The target is a DUF3253 domain-containing protein from Cyanobacteriota.

Target sequence: MISDQAIRDRILQKVQERGPHKTICPSEVARDLGGDSWRDLMPQVRSVGIELAEAGAIAMTQKGQVVNPRQAKGPIRYRLSRDSQEKRIS

Starting binder sequence: SAEEAREESFVQLRLLAASMGDPGFIRAIRRIRRAGLSPLQEIRALRRALREALRRAGGRESALSQQLVGSAERALREYERRVRAQ

The predicted pose of the binder on its target:
């Protein structure tokens, strides 16, 4: 079993390494931790990613736009959350 | 600039709080950011919140969390340096 802590730290490490202007795919995290069984980790990775986005450490994006982590459908990416990039209107 | 250092400090602290999985630390960072404090007051509050979070963890930090403590402390020192240079 891969722990939520291991997934959390791997997501955070990858977004930090990638820098504030690039994104990662959740499958990169799953492949790092799951080896041949990486697809089985994808639901857990996505669940942890939602928690991290809600905590404010990462932004979940689609087509370059920050999306609501619990409403997003389809392919998503993660990046560092920065206040200058996360400014919301209204 | 001091604003860039401020933003970097919050980036590093949010990464650390998330790695630690500490809801109190996450909430404290948000509260401090929105409190309208002077820069030096903000830095002191962030250092206090960090110290309290480390106390709650009791030395059980993951390898990433331990690395991020250093990064957050360096970011706060740079933020302070730039504020004092203004």
């Amino acid at each position: 079993m891969i722990s939520d802590q291991a997934i959390r730290d791997r997501i955070l490490q990858k977004v930090q390494e990638r820098g504030p202007h690039k994104t990662i795919c959740p499958s990169e995290v799953a492949r790092d931790l799951g080896g041949d069984s990486w697809r089985d980790l994808m639901p857990q990775v996505r669940s942890v990613g939602i928690e991290l986005a809600e905590a404010g450490a990462i932004a979940m994006t689609q087509k370059g736009q920050v999306v609501n982590p619990r409403q997003a459908k389809g392919p998503i990416r993660y990046r560092l959350s920065r206040d200058s990039q996360e400014k919301r209107i209204s | 600039s001091a604003e860039e250092a401020r933003e970097e400090s919050f980036v590093q602290l949010r990464l650390l709080a998330a790695s630690m999985g500490d809801p109190g630390f996450i909430r404290a960072i948000r509260r401090i950011r929105r409190a309208g404090l002077s820069p030096l007051q903000e830095i002191r509050a962030l250092r206090r919140a960090l110290r309290e979070a480390l106390r709650r963890a009791g030395g059980r930090e993951s390898a990433l969390s331990q690395q991020l403590v250093g990064s957050a402390e360096r970011a706060l020192r740079e933020y302070e340096r730039r504020v004092r240079a203004q």

All structures and outcomes here are computed predictions about the binding interface, not measurements.

Does V11D+A18K+S62N+L68N in the binder improve predicted binding, or is it a liability? It is a severe liability. Originally, V11 rests against target L80 and R82, A18 meets target L12, S62 hydrogen-bonds to target D9, and L68 grazes target Q16. The variant cannot be placed reliably. Putting charges against the target's leucines is a plausible cause, though no swap is tested alone.

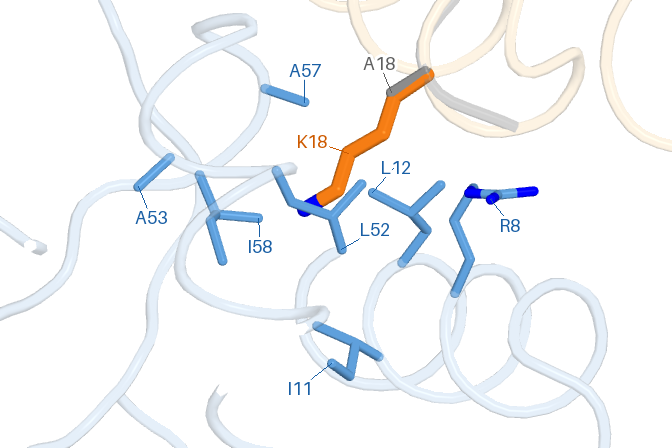
A18K is laid onto the earlier pose, with the old side chain gray, the new one orange, and target residues including R8, L12 and L52 blue. Throughout, dashed lines are the polar contacts of just the one model drawn; the text counts only contacts that most of the models share.

Could E7W+R14Y cost the binder some of its grip? Yes, the modelled grip loosens sharply. On the binder's first helix, E7 and R14 form salt bridges with target R82 and D83 respectively, and both hydrogen-bond to the target's backbone. Aromatic rings cannot replace those charges, which may be why no convincing complex emerges.

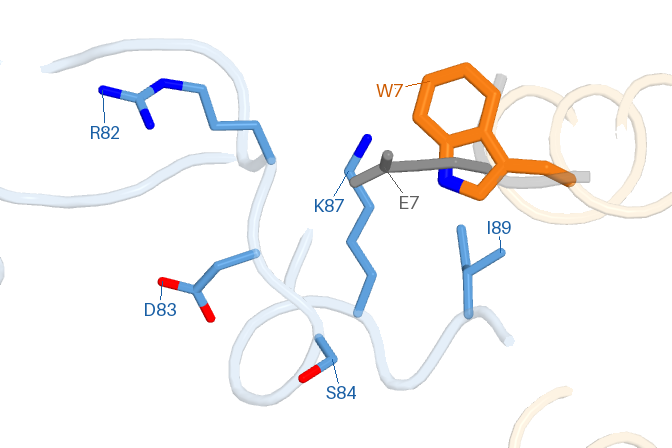
E7W is shown with target R82, D83 and S84.

Does V11Y+S19T improve affinity for the target? No, predicted affinity drops steeply, and the binder's placement becomes uncertain. Tyrosine may be too large for valine's spot against target L80 and R82, while threonine's extra methyl could disturb the hydrogen bonds from S19 to target Q5 and D9.

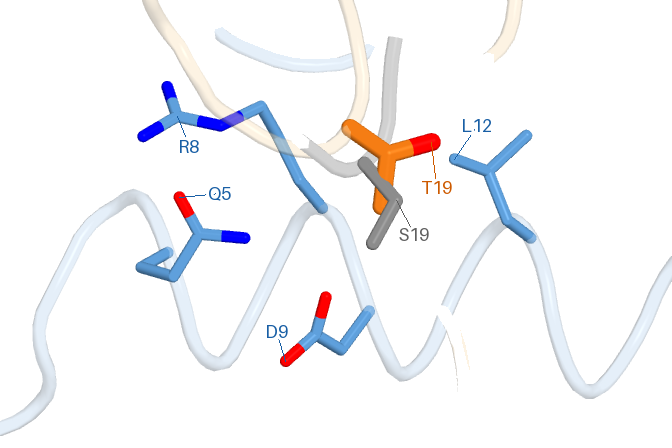
S19T is shown with target Q5, R8, D9 and L12.

Does the S62K variant bind less well than the running best, still the starting design? Yes, far less well in the prediction. This loop position trades its hydrogen bond to target D9 for contact with target Q5, and binder E7 loses its salt bridge with target R82. Although lysine's charge complements aspartate, a short hydroxyl side chain seems to fit better.

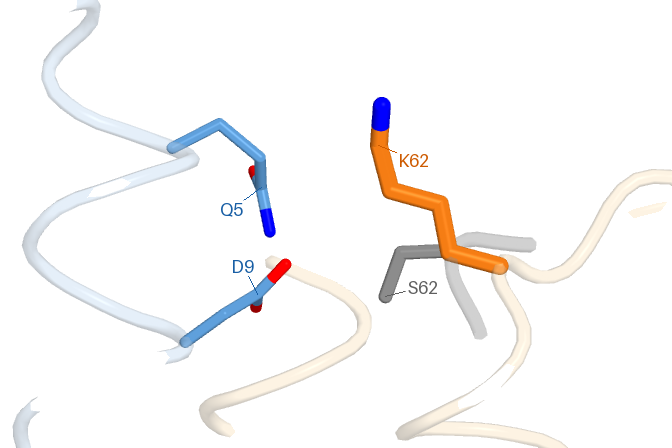
S62K is shown with target Q5 and D9.

How does E3R+I26V alter the interaction with the target? The computed interaction is enhanced, and both swaps carry forward. Position 3 has no lasting target contact before or after, and valine on the second helix touches target A55 as isoleucine does. Binder R14 and R33 even give up some contact, so the contacts do not explain the gain.

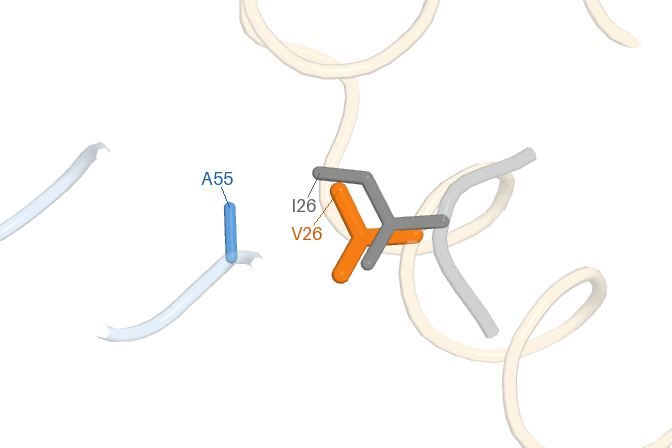
I26V is shown with target A55.

Is V11Y+R14Y+L15W+L64H a help to binding or a liability? It is predicted to be a major liability, leaving no dependable binding arrangement. Large rings may overcrowd the patch around target L12 and L80 that V11 and L15 cover. The step also removes the charge R14 pairs with target D83 and replaces the leucine lying against target D9.

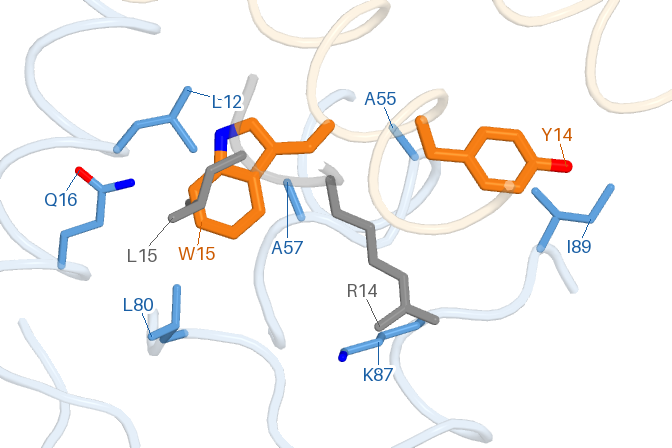
L15W and R14Y are shown with target L12, Q16, A57 and L80.

Could G21N weaken the binder's hold? No, the predicted hold tightens, and the swap joins the running best. Glycine in this loop only brushes target R8, whereas asparagine settles against it. As this is the only swap, the added contact is the likely source of the gain.

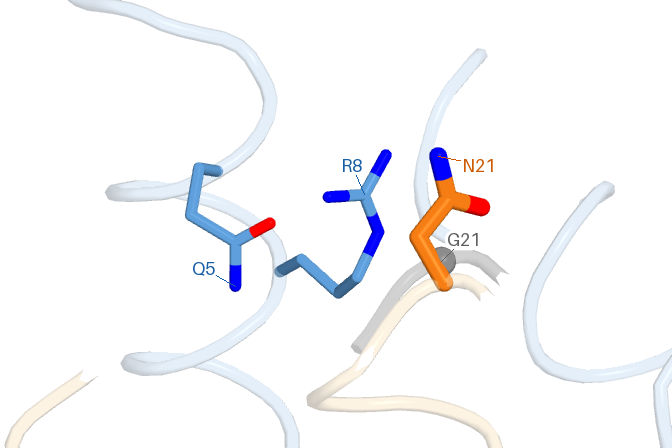
G21N is shown with target Q5 and R8.

Does E7Q+Q12L raise affinity? No, computed affinity falls. Glutamine at position 7 merely leans on target D83, without glutamate's salt bridge to target R82 or its hydrogen bonds to target D83 and S84. Leucine at position 12 cannot keep the hydrogen bond to target Q16. Either loss could contribute.

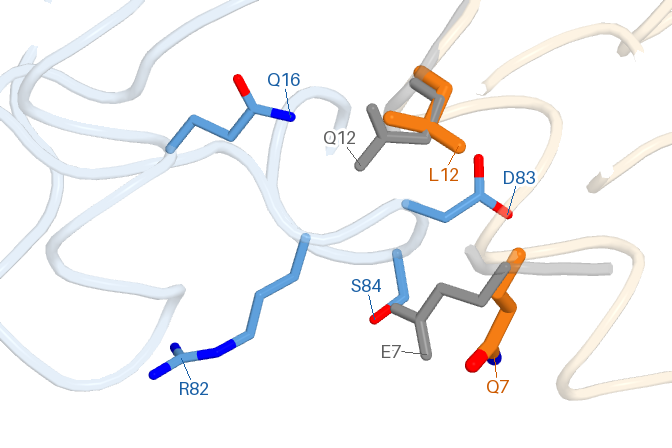
E7Q and Q12L are shown with target Q16, R82, D83 and S84.

Does E7A+Q12N+L64M+L68Q bind less well than the running best? Yes, it is expected to bind much less well. A7 loses glutamate's polar bonds, N12 lets go of target Q16, and position 68 stays marginal. Binder V11, R14 and A18 lose contacts too. M64 reaches target L12 as well as D9, apparently too little to compensate.

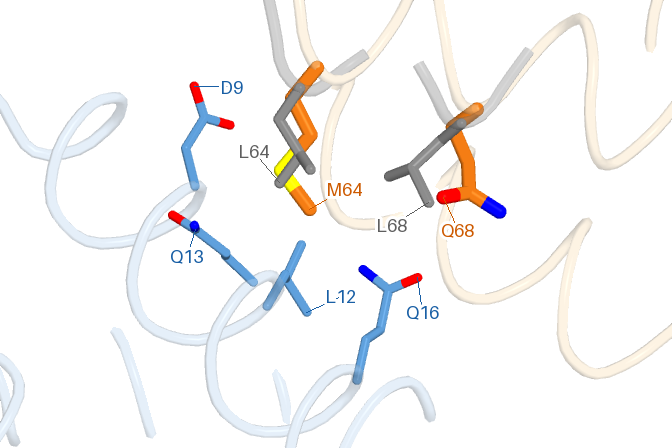
L64M and L68Q are shown with target D9, L12, Q13 and Q16.

What does S9A+Y79R do to the interaction? It leaves the modelled interaction about the same, and the swaps are not kept. These positions, on the binder's first and fourth helices, make no persistent contact with the target in either form.

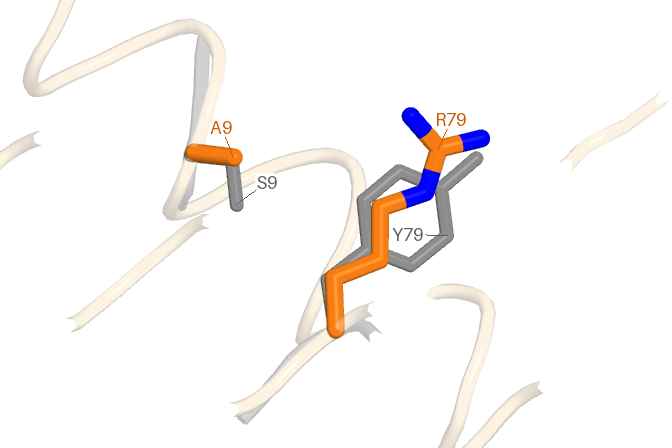
S9A and Y79R are shown, with no target residue near enough to draw.

Does L15M+S19H help binding or hurt it? It hurts predicted binding badly. Locally, little seems lost: M15 keeps leucine's contacts with target Q16 and L80 and touches target L12, while H19 retains the bonds to target Q5 and D9. However, binder Q12 and S62 lose their hydrogen bonds to target Q16 and D9, suggesting that the longer side chains unsettle nearby pairings.

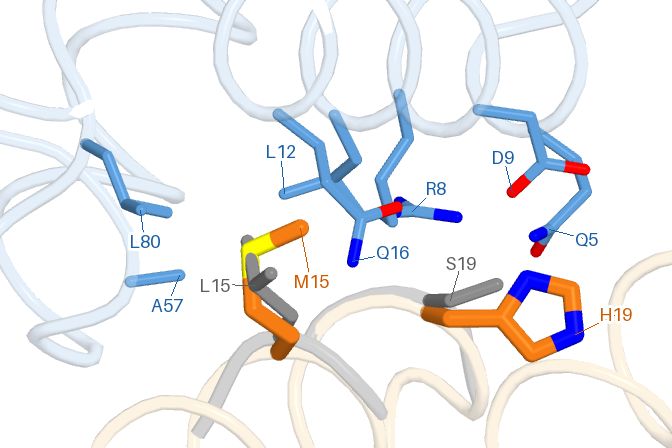
L15M and S19H are shown with target Q5, D9, L12, Q16 and L80.

Could L15F+L68M loosen the binder's grip? Yes, the computed grip loosens greatly. F15 covers target L12, Q16 and L80, much as leucine does, and M68 loses a faint contact with target Q16. Further along, binder E7 parts from target R82 and the backbone of D83, perhaps because the ring nudges the first helix.

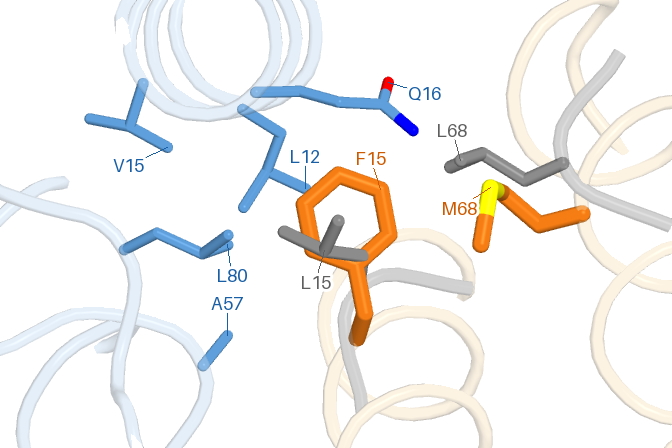
L15F and L68M are shown with target L12, Q16 and L80.

Would P23K+F25M+S62T+L64F improve affinity? Yes, predicted affinity improves, and all four swaps are kept. Positions 23 and 25 stay out of regular contact with the target. T62 preserves the hydrogen bond to target D9 and adds contact with target Q5, while F64, on the fourth helix, extends from target D9 across L12 and Q13. Broader coverage of this target helix probably helps, but no single swap can be credited.

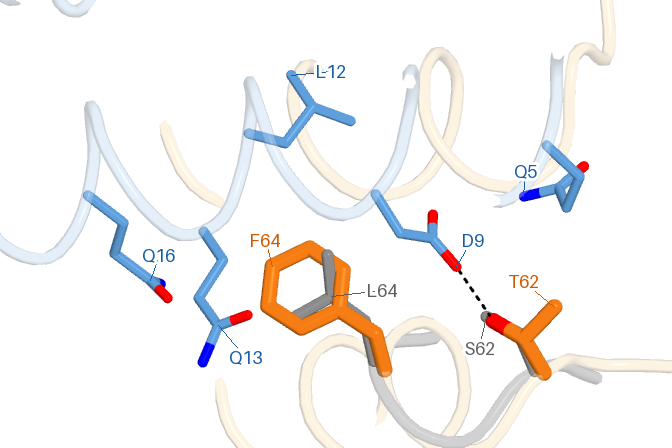
L64F and S62T are shown with target Q5, D9, L12 and Q13.

Does the Q12N variant bind less well than the running best? No, about as well in the model, though it is not adopted. The shorter amide only skims target Q16, so the hydrogen bond that glutamine makes there appears dispensable. This hints that E7Q is the costlier half of the earlier E7Q+Q12L step.

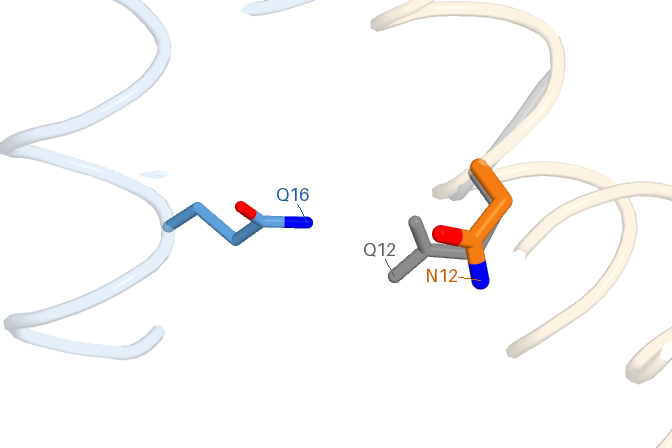
Q12N is shown with target Q16.

How does E8N+T62Y change the interaction? The predicted interaction is greatly diminished. N8 gives up only a glancing contact with target R82. Y62 still meets target Q5 but loses the hydrogen bond to target D9, and binder E7 loses its salt bridge. The resemblance to S62K suggests that a large residue fits poorly here, even one bearing a hydroxyl.

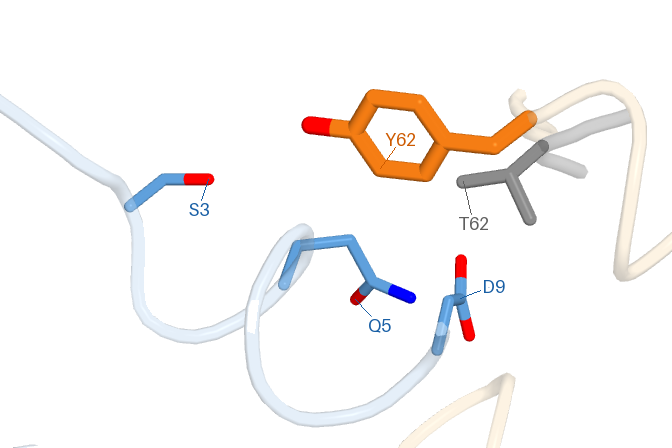
T62Y is shown with target S3, Q5 and D9.

Is R14G+A18L an asset or a liability? It is a heavy liability for modelled binding. Glycine forfeits arginine's salt bridge to target D83 and its hydrogen bond to the backbone of target G56. L18 lies against target A55 and A57 instead of L12, and binder E7 again separates from target R82. Both the lost charge and the added bulk may matter.

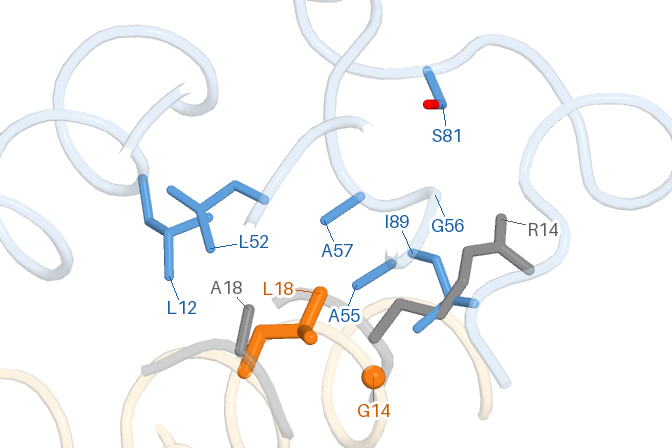
A18L and R14G are shown with target L12, A55, G56 and A57.

Could A18Y+S19N+N21W+R30T cost the binder some grip? Yes, the predicted grip is far weaker. Y18 leaves target L12 for A55, G56, A57 and I89, and W21 spreads from target R8 onto E51, L52 and A55. N19 adds a backbone hydrogen bond to target R8, while T30 loses arginine's bond to the backbone of target E54. The binder shifts and its E7 salt bridge breaks, so the new contacts seem to come at the expense of more valuable ones.

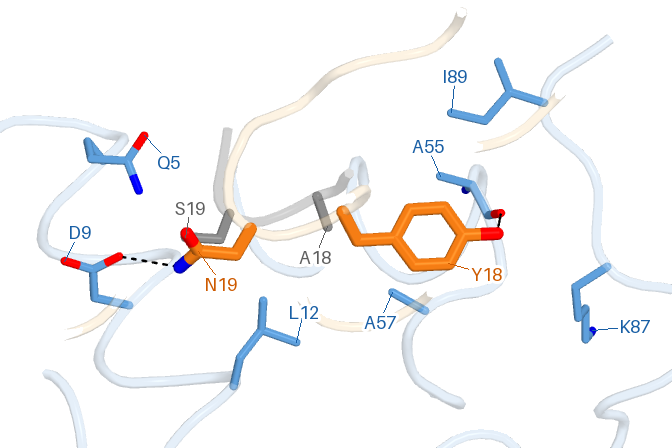
A18Y and S19N are shown with target Q5, D9, L12, A55 and A57.

The best design overall carries E3R+G21N+P23K+F25M+I26V+S62T+L64F. It is predicted to bind far better than the starting design, and its interface is modelled with confidence.

Final binder sequence: SAREAREESFVQLRLLAASMNDKGMVRAIRRIRRAGLSPLQEIRALRRALREALRRAGGRETAFSQQLVGSAERALREYERRVRAQ

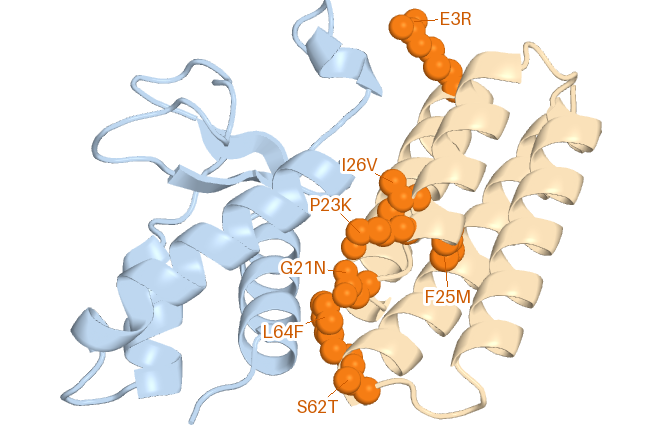
The whole final complex is shown with the target pale blue, the binder pale orange, and side chains that differ from the start as orange spheres.

For this target, the predictions favor a first helix with complementary charges: glutamate at binder position 7 for target R82 and the adjoining backbone, and arginine at 14 for target D83 and G56. Alongside them, they favor modest hydrophobic side chains, V11, L15 and A18, over target L12 and L80, with a small polar S19 by target Q5 and D9. Most of this evidence comes from combined swaps. The second helix adds V26, R30 and R33 against target A55, E54 and D83, while position 12 tolerates a shorter amide.

Around that core, the predictions favor asparagine at binder position 21 against target R8, and a small hydroxyl residue at 62 that bonds to target D9, with phenylalanine at 64 lying along the same target helix. They disfavor large residues at 62, designs that add bulk or charge at 11, 15, 18 or 19, and removal of the charges at 7 and 14. Extra contact is a poor predicted trade when it pulls binder E7 away from target R82.